Nanobody design against a CpXC domain-containing protein

The target is a CpXC domain-containing protein from the Terrabacteria group: MGKLRLWVMCKSCGREFDTRMRLDRKSFERGTLAANYHLCPHCGQRLTYRKADYLIQEEQPKSTITPPE

The starting binder is a nanobody, numbered sequentially along its chain: QVQLVESGGGLVQAGGSLRLSCAASGSDISGKSAGWYRQAPGKQRELVAAISSFGEIKYADSVKGRFTLSRDNAKNTVYLQMNSLKPEDTAVYYCNVHSDGDYWGQGTQVTVSS

A model of the two together, with the target as the first chain:
């Protein structure tokens, strides 16, 4: 189980970017993510984002095992 | 390389509807971020609606509840359904796709008369 990478859509230009935040799933689910400032690399605007604004990408762990299904 | 062609603009009475299309060629844009932007004379280009590569859609506050962004991957096309149009929506509308690079269409004029 890897860490979650947190992305947002910029509130100004609408482009997505990686906030560089990495949390395990339990920390994300339990956490009260206060309004956090992130600089948009596309338009240069630094705005605040809340827990509901984050888009979640699971970081791929090192694994050679193919899951059954 | 991606080429984008917008269509569906025109003149419409206030309260009317238009559907904009953005047809992509040269590359498959499925799963890529895309969006619609508009620019009125004398103003800066502003976000109207965008979809992330995660499938999340964001709208400008001024269009929420009236405009709907959608995508048809089989046609390699992004749409903007515009309902309850107002004179303030008058602008050139541009399609944007971010894939291997940042691509823009040439724009389509939307004019809303009172």

All structures and binding effects described here are inferred by computation, not observed in experiments.

Round 1. The starting design is the first template. Its Ser53, in CDR2, hydrogen bonds to the target's Glu16 through both backbone and side chain. Does the Ser53Lys variant gain or lose predicted affinity? Result: It loses predicted affinity, and the template stays. The variant cannot be placed reliably on the target. Although lysine complements glutamate in charge, it probably cannot reproduce the close hydrogen bonding of a small hydroxyl group.

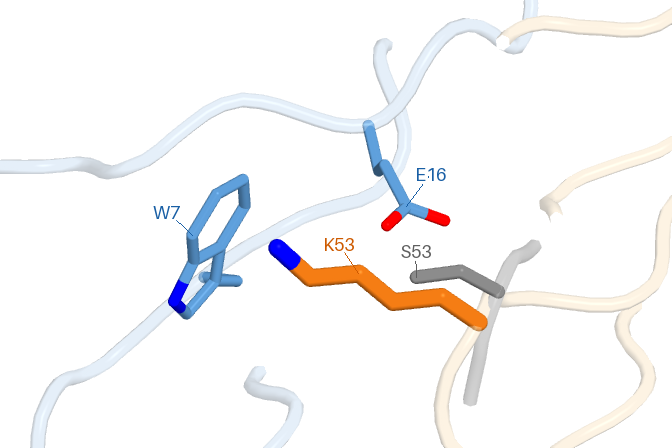
Ser53Lys is shown with the target's Trp7 and Glu16, with the old side chain in gray, the new one in orange and target residues in blue. Dashes in these pictures mark polar contacts in a single prediction; the text counts only contacts that most of the models share.

Round 2. The binder's Phe54, in CDR2, rests against the target's Trp7, Leu55, Ile56 and Gln57. Is predicted binding lost with Phe54Leu? Result: Yes, it declines sharply, and the edit is dropped. No dependable bound arrangement emerges. Leucine is also hydrophobic, but it likely lacks the broad, flat face needed to cover this patch.

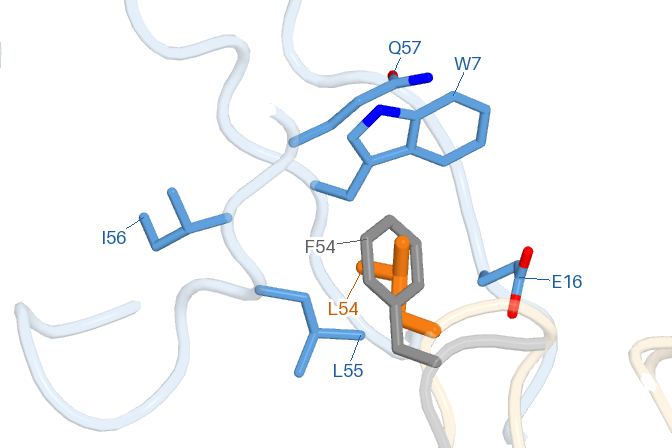
Phe54Leu is laid onto the template's pose beside the target's Trp7, Glu16, Leu55, Ile56 and Gln57.

Round 3. The binder's Glu56, in CDR2, lies against the target's Met9 and Leu55. True or false: Glu56Asp would cost the binder some of its predicted binding. Result: True, predicted binding falls, so the template is unchanged. The variant's position on the target is uncertain. Aspartate keeps the charge but is one carbon shorter, which may reduce nonpolar contact and draw the carboxylate toward these hydrophobic residues.

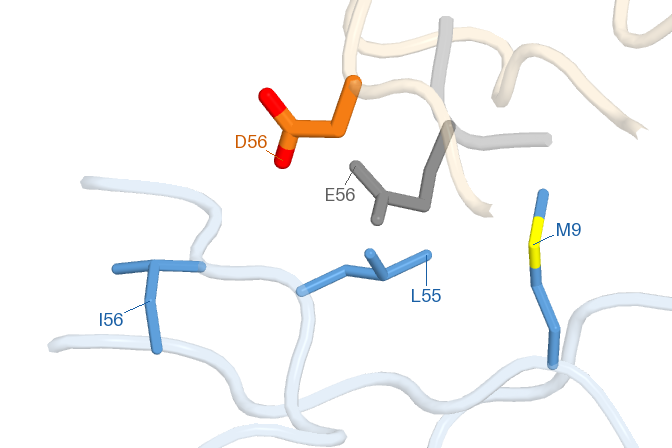
Glu56Asp is shown with the target's Met9, Leu55 and Ile56.

Round 4. Glu56Arg replaces the same glutamate, which touches the target's Met9 and Leu55. True or false: this edit strengthens predicted binding. Result: True, predicted binding improves, and the variant becomes the template. Arg56 keeps both contacts and adds hydrogen bonds to the target's backbone at Ala52, Asp53 and Tyr54. Its long stem apparently serves the hydrophobic surface while its guanidinium tip donates to backbone carbonyls, which glutamate cannot do.

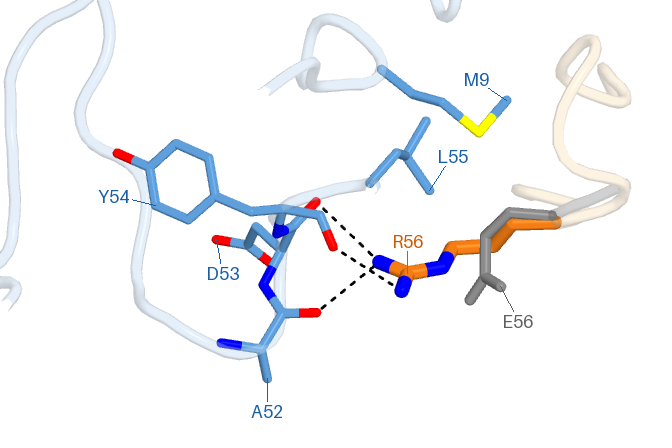
Glu56Arg is shown with the target's Met9, Ala52, Asp53, Tyr54 and Leu55.

Round 5. The binder's Asp102, in CDR3, forms a salt bridge with the target's Arg15. Does Asp102Lys help, hurt or leave predicted binding as it is? Result: It hurts badly in the prediction and is discarded. The model finds no convincing way to seat the variant. Reversing the charge removes the salt bridge and probably replaces attraction to Arg15 with repulsion.

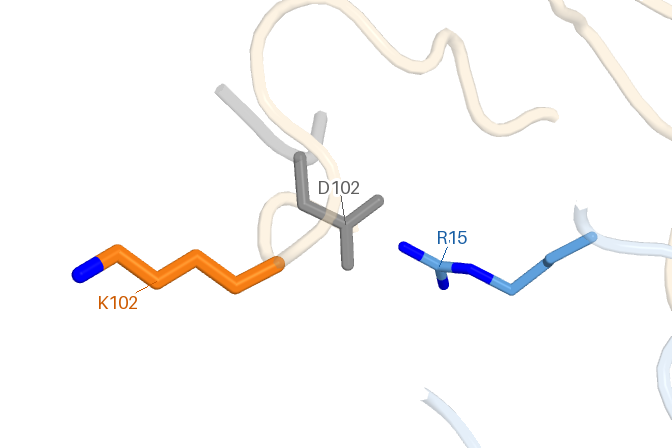
Asp102Lys is laid onto the template's pose beside the target's Arg15.

Round 6. The binder's Lys58, in CDR2, contacts the target's Met9 and Lys11. Is Lys58Asn tolerated without loss of predicted affinity? Result: Yes, predicted affinity is about the same, and with no clear gain the template keeps its lysine. Asn58 touches Met9 but not Lys11, while the binder's His98 settles against the target's Arg15. The Lys11 contact seems to matter little, or else the new contact offsets its loss.

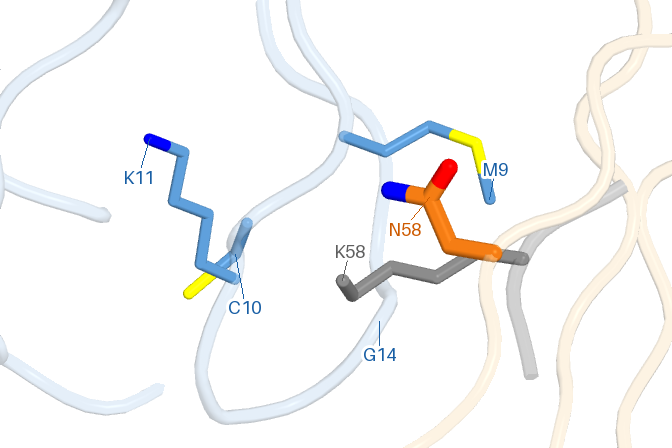
Lys58Asn is shown with the target's Met9, Cys10, Lys11 and Gly14.

Round 7. In the template carrying Arg56, Phe54 still meets the target's Trp7, Leu55, Ile56 and Gln57. Does Phe54Leu gain or lose predicted affinity in this setting? Result: It loses a great deal of predicted affinity, and Phe54 stays. Again the binding mode is unresolved. The hydrogen bonds available from Arg56 apparently cannot make up for removing the aromatic ring.

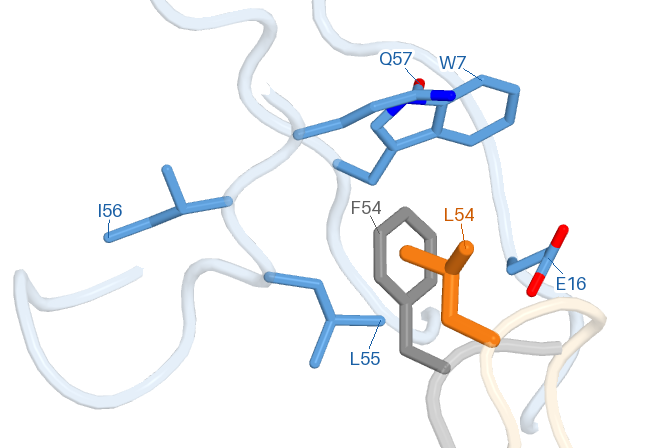
Phe54Leu is shown with the target's Trp7, Glu16, Leu55, Ile56 and Gln57.

Round 8. The binder's Arg56 lies along the target's Met9 and Leu55 and hydrogen bonds to the backbone of Ala52, Asp53 and Tyr54. Is predicted binding lost with Arg56Tyr? Result: Yes, it drops steeply, and the template holds. No trustworthy complex is obtained. A rigid ring with a single hydroxyl probably cannot follow arginine's path or replace its hydrogen bonds. Together with the glutamate and aspartate results, this suggests that the site prefers a long, flexible side chain.

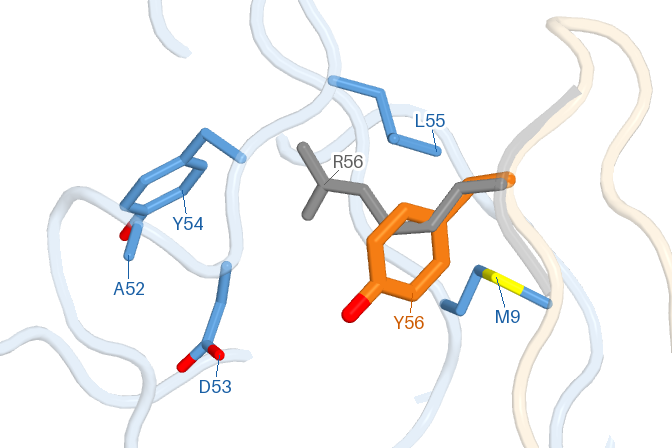
Arg56Tyr is laid onto the template's pose beside the target's Met9, Ala52, Asp53, Tyr54 and Leu55.

Round 9. The binder's Ser33, in CDR1, only grazes the target's Glu16. True or false: Ser33Glu would cost the binder some of its predicted binding. Result: False; predicted binding rises, and this variant is the new template. Glu33 contacts the target's Arg15 and Glu16, forming a salt bridge with the former and a hydrogen bond to the backbone of the latter. Elsewhere, the binder's His98 gains packing against Arg15, while Asp102 loses its salt bridge. The added reach seems to outweigh both that loss and the nearby negative charge of Glu16.

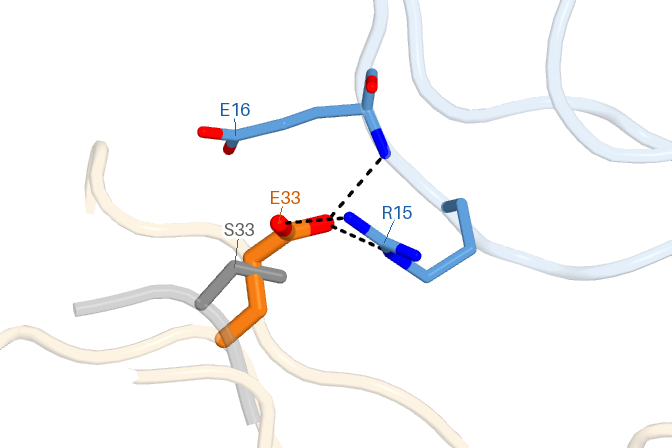
Ser33Glu is shown with the target's Arg15 and Glu16.

Round 10. With Glu33 in place, the binder's Phe54 touches the target's Trp7, Glu16, Leu55 and Gln57. True or false: Phe54Leu now strengthens predicted binding. Result: False; predicted binding gets much weaker, and the edit is set aside. Leu54 keeps Trp7 and Leu55 but loses Glu16 and Gln57, although the binder's Ser52 picks up contact with Glu16. The smaller side chain appears to cover too little of the patch.

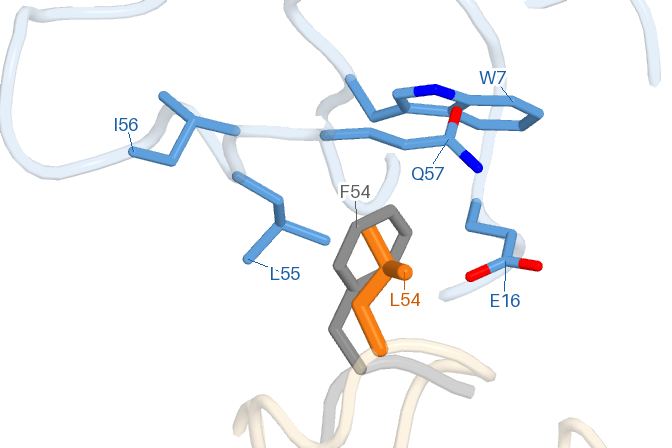
Phe54Leu is shown with the target's Trp7, Glu16, Leu55, Ile56 and Gln57.

Round 11. Phe54Trp enlarges the ring that sits against the target's Trp7, Glu16, Leu55 and Gln57. Is this edit predicted to help, hurt or be neutral? Result: It hurts predicted binding, though less than leucine does on this template, and Phe54 remains. Trp54 retains Trp7, Glu16 and Leu55 and hydrogen bonds to the backbone of the target's Ile56, but loses Gln57. The patch seems to reward phenylalanine's particular shape more than extra size.

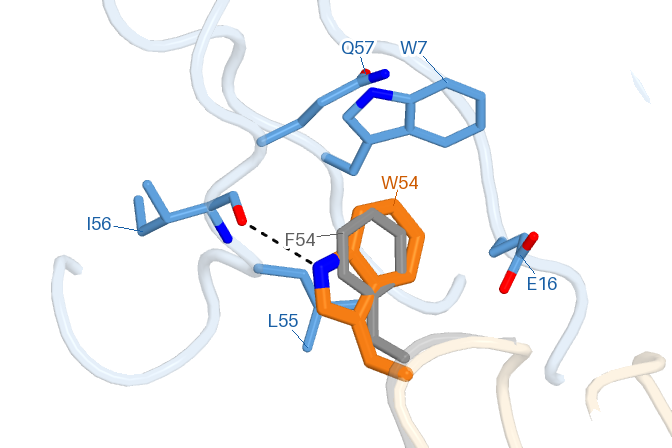
Phe54Trp is shown with the target's Trp7, Glu16, Leu55, Ile56 and Gln57.

Round 12. The binder's Ala50, in CDR2, sits against the target's Gly14. Is Ala50Arg tolerated without loss of predicted affinity? Result: Yes, and predicted affinity even improves, making this the template. Arg50 extends across the target's Met9, Gly14 and Arg15, despite sharing Arg15's positive charge. The binder's other contacts with Arg15 rearrange: Asp102 regains its salt bridge, Glu33 loses its salt bridge and packing, and His98 loses its hydrogen bond. Broader coverage may explain the gain, but with so much shifting the cause is uncertain.

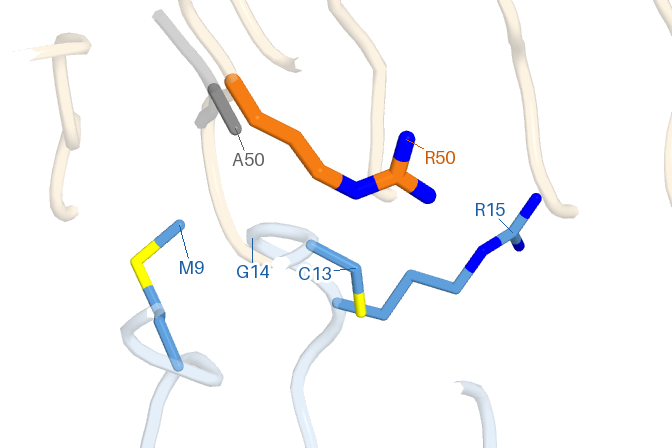
Ala50Arg is shown with the target's Met9, Cys13, Gly14 and Arg15.

Round 13. The binder's Glu33 now touches the target's Glu16 and hydrogen bonds to its backbone, with their negative charges close together. Does Glu33Asp gain or lose predicted affinity? Result: It loses predicted affinity, so Glu33 is kept. Asp33 still touches Glu16 and remains near its charge, but the hydrogen bond is gone. The shorter side chain probably bears the repulsion without reaching the backbone.

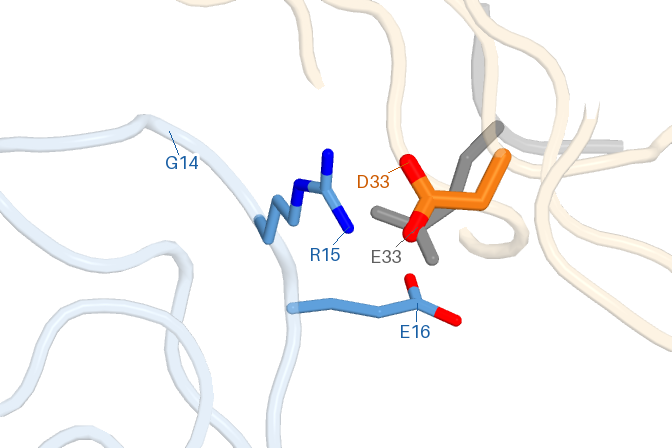
Glu33Asp is shown with the target's Gly14, Arg15 and Glu16.

Round 14. In the template carrying Arg50, Phe54 spans the target's Trp7, Glu16, Leu55, Ile56 and Gln57. Is predicted binding lost with Phe54Leu here? Result: Yes, it declines, though less severely than on earlier templates, and the edit is not kept. Leu54 reaches only Leu55. The rest of the interface may cushion the loss, but leucine still seems too small for the site.

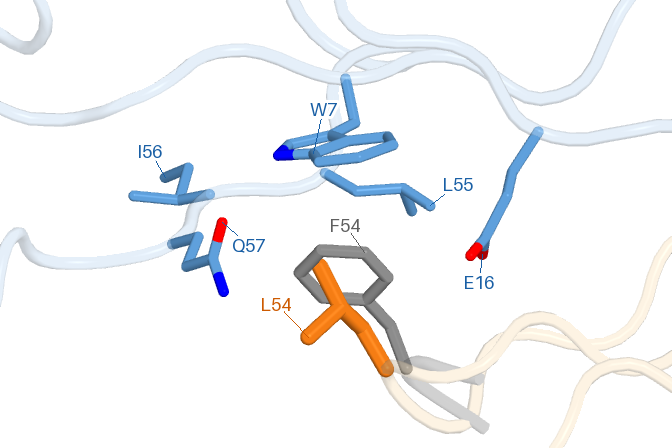
Phe54Leu is shown with the target's Trp7, Glu16, Leu55, Ile56 and Gln57.

Round 15. Glu33Arg reverses the charge of the binder residue that lies against the target's Glu16 and hydrogen bonds to its backbone. True or false: this would cost the binder some of its predicted binding. Result: True, much of the predicted binding is lost, and the template stands. The variant has no well-defined placement. Arginine might seem a natural partner for Glu16, but it cannot accept a backbone hydrogen bond, and it likely crowds positive charge near the target's Arg15 and the binder's Arg50.

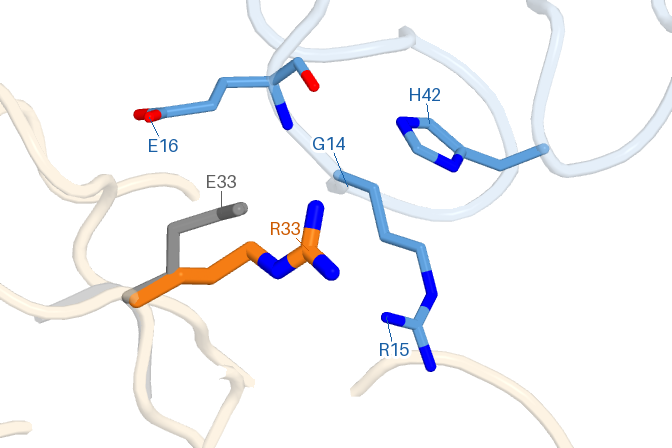
Glu33Arg is laid onto the template's pose beside the target's Gly14, Arg15, Glu16 and His42.

Round 16. The binder's Ile51, in CDR2, makes only marginal contact with the target's Met9. True or false: Ile51Leu strengthens predicted binding. Result: False; predicted binding is essentially unchanged, and the template retains Ile51. Leu51 brushes Met9 just as lightly. Exchanging similar hydrophobic residues presumably matters little where neither does much at the interface.

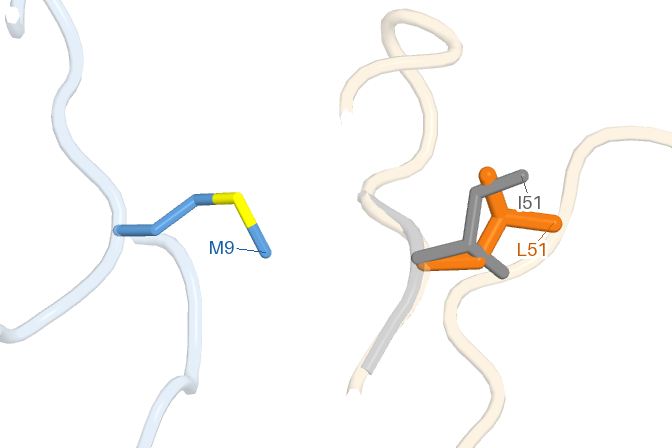
Ile51Leu is shown with the target's Met9.

The best design overall is the template from round 12, which carries Ser33Glu, Ala50Arg and Glu56Arg. Its predicted binding is far better than that of the starting design, and its interface is modelled with confidence.

Final sequence: QVQLVESGGGLVQAGGSLRLSCAASGSDISGKEAGWYRQAPGKQRELVARISSFGRIKYADSVKGRFTLSRDNAKNTVYLQMNSLKPEDTAVYYCNVHSDGDYWGQGTQVTVSS

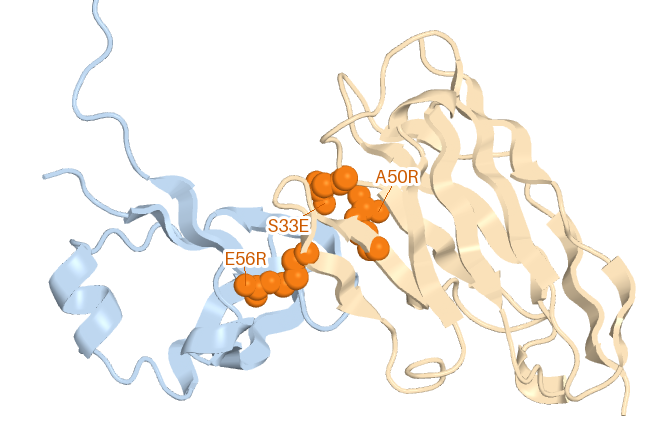
The final complex is shown with the target in pale blue, the binder in pale orange and the side chains that differ from the start as orange spheres.

Against this target, the predictions favor phenylalanine at binder position 54, covering the patch around the target's Trp7 and Leu55. They favor arginine at binder position 56, long enough to cross the target's Met9 and Leu55 and hydrogen bond to its backbone from Ala52 to Tyr54. Around the target's Arg15 and Glu16, they favor a binder with small, polar Ser53, Glu33 to reach the backbone, Asp102 for the salt bridge and Arg50 for broad contact. The binder's framework residues Tyr37 and Leu47 also meet the target around Cys13 and Gly14, but their importance is untested. Binder positions 51 and 58 each tolerate the one substitution tried.

The edits to avoid, according to the predictions, are leucine or tryptophan at binder position 54, aspartate or tyrosine at 56, shortening Glu33, and positive residues at 33, 53 or 102. Charge alone is a poor guide here, since both Glu33 and Arg50 improve predicted binding beside a like charge. The predictions favor side chains with the length and shape to cover the target's surface and reach its exposed backbone.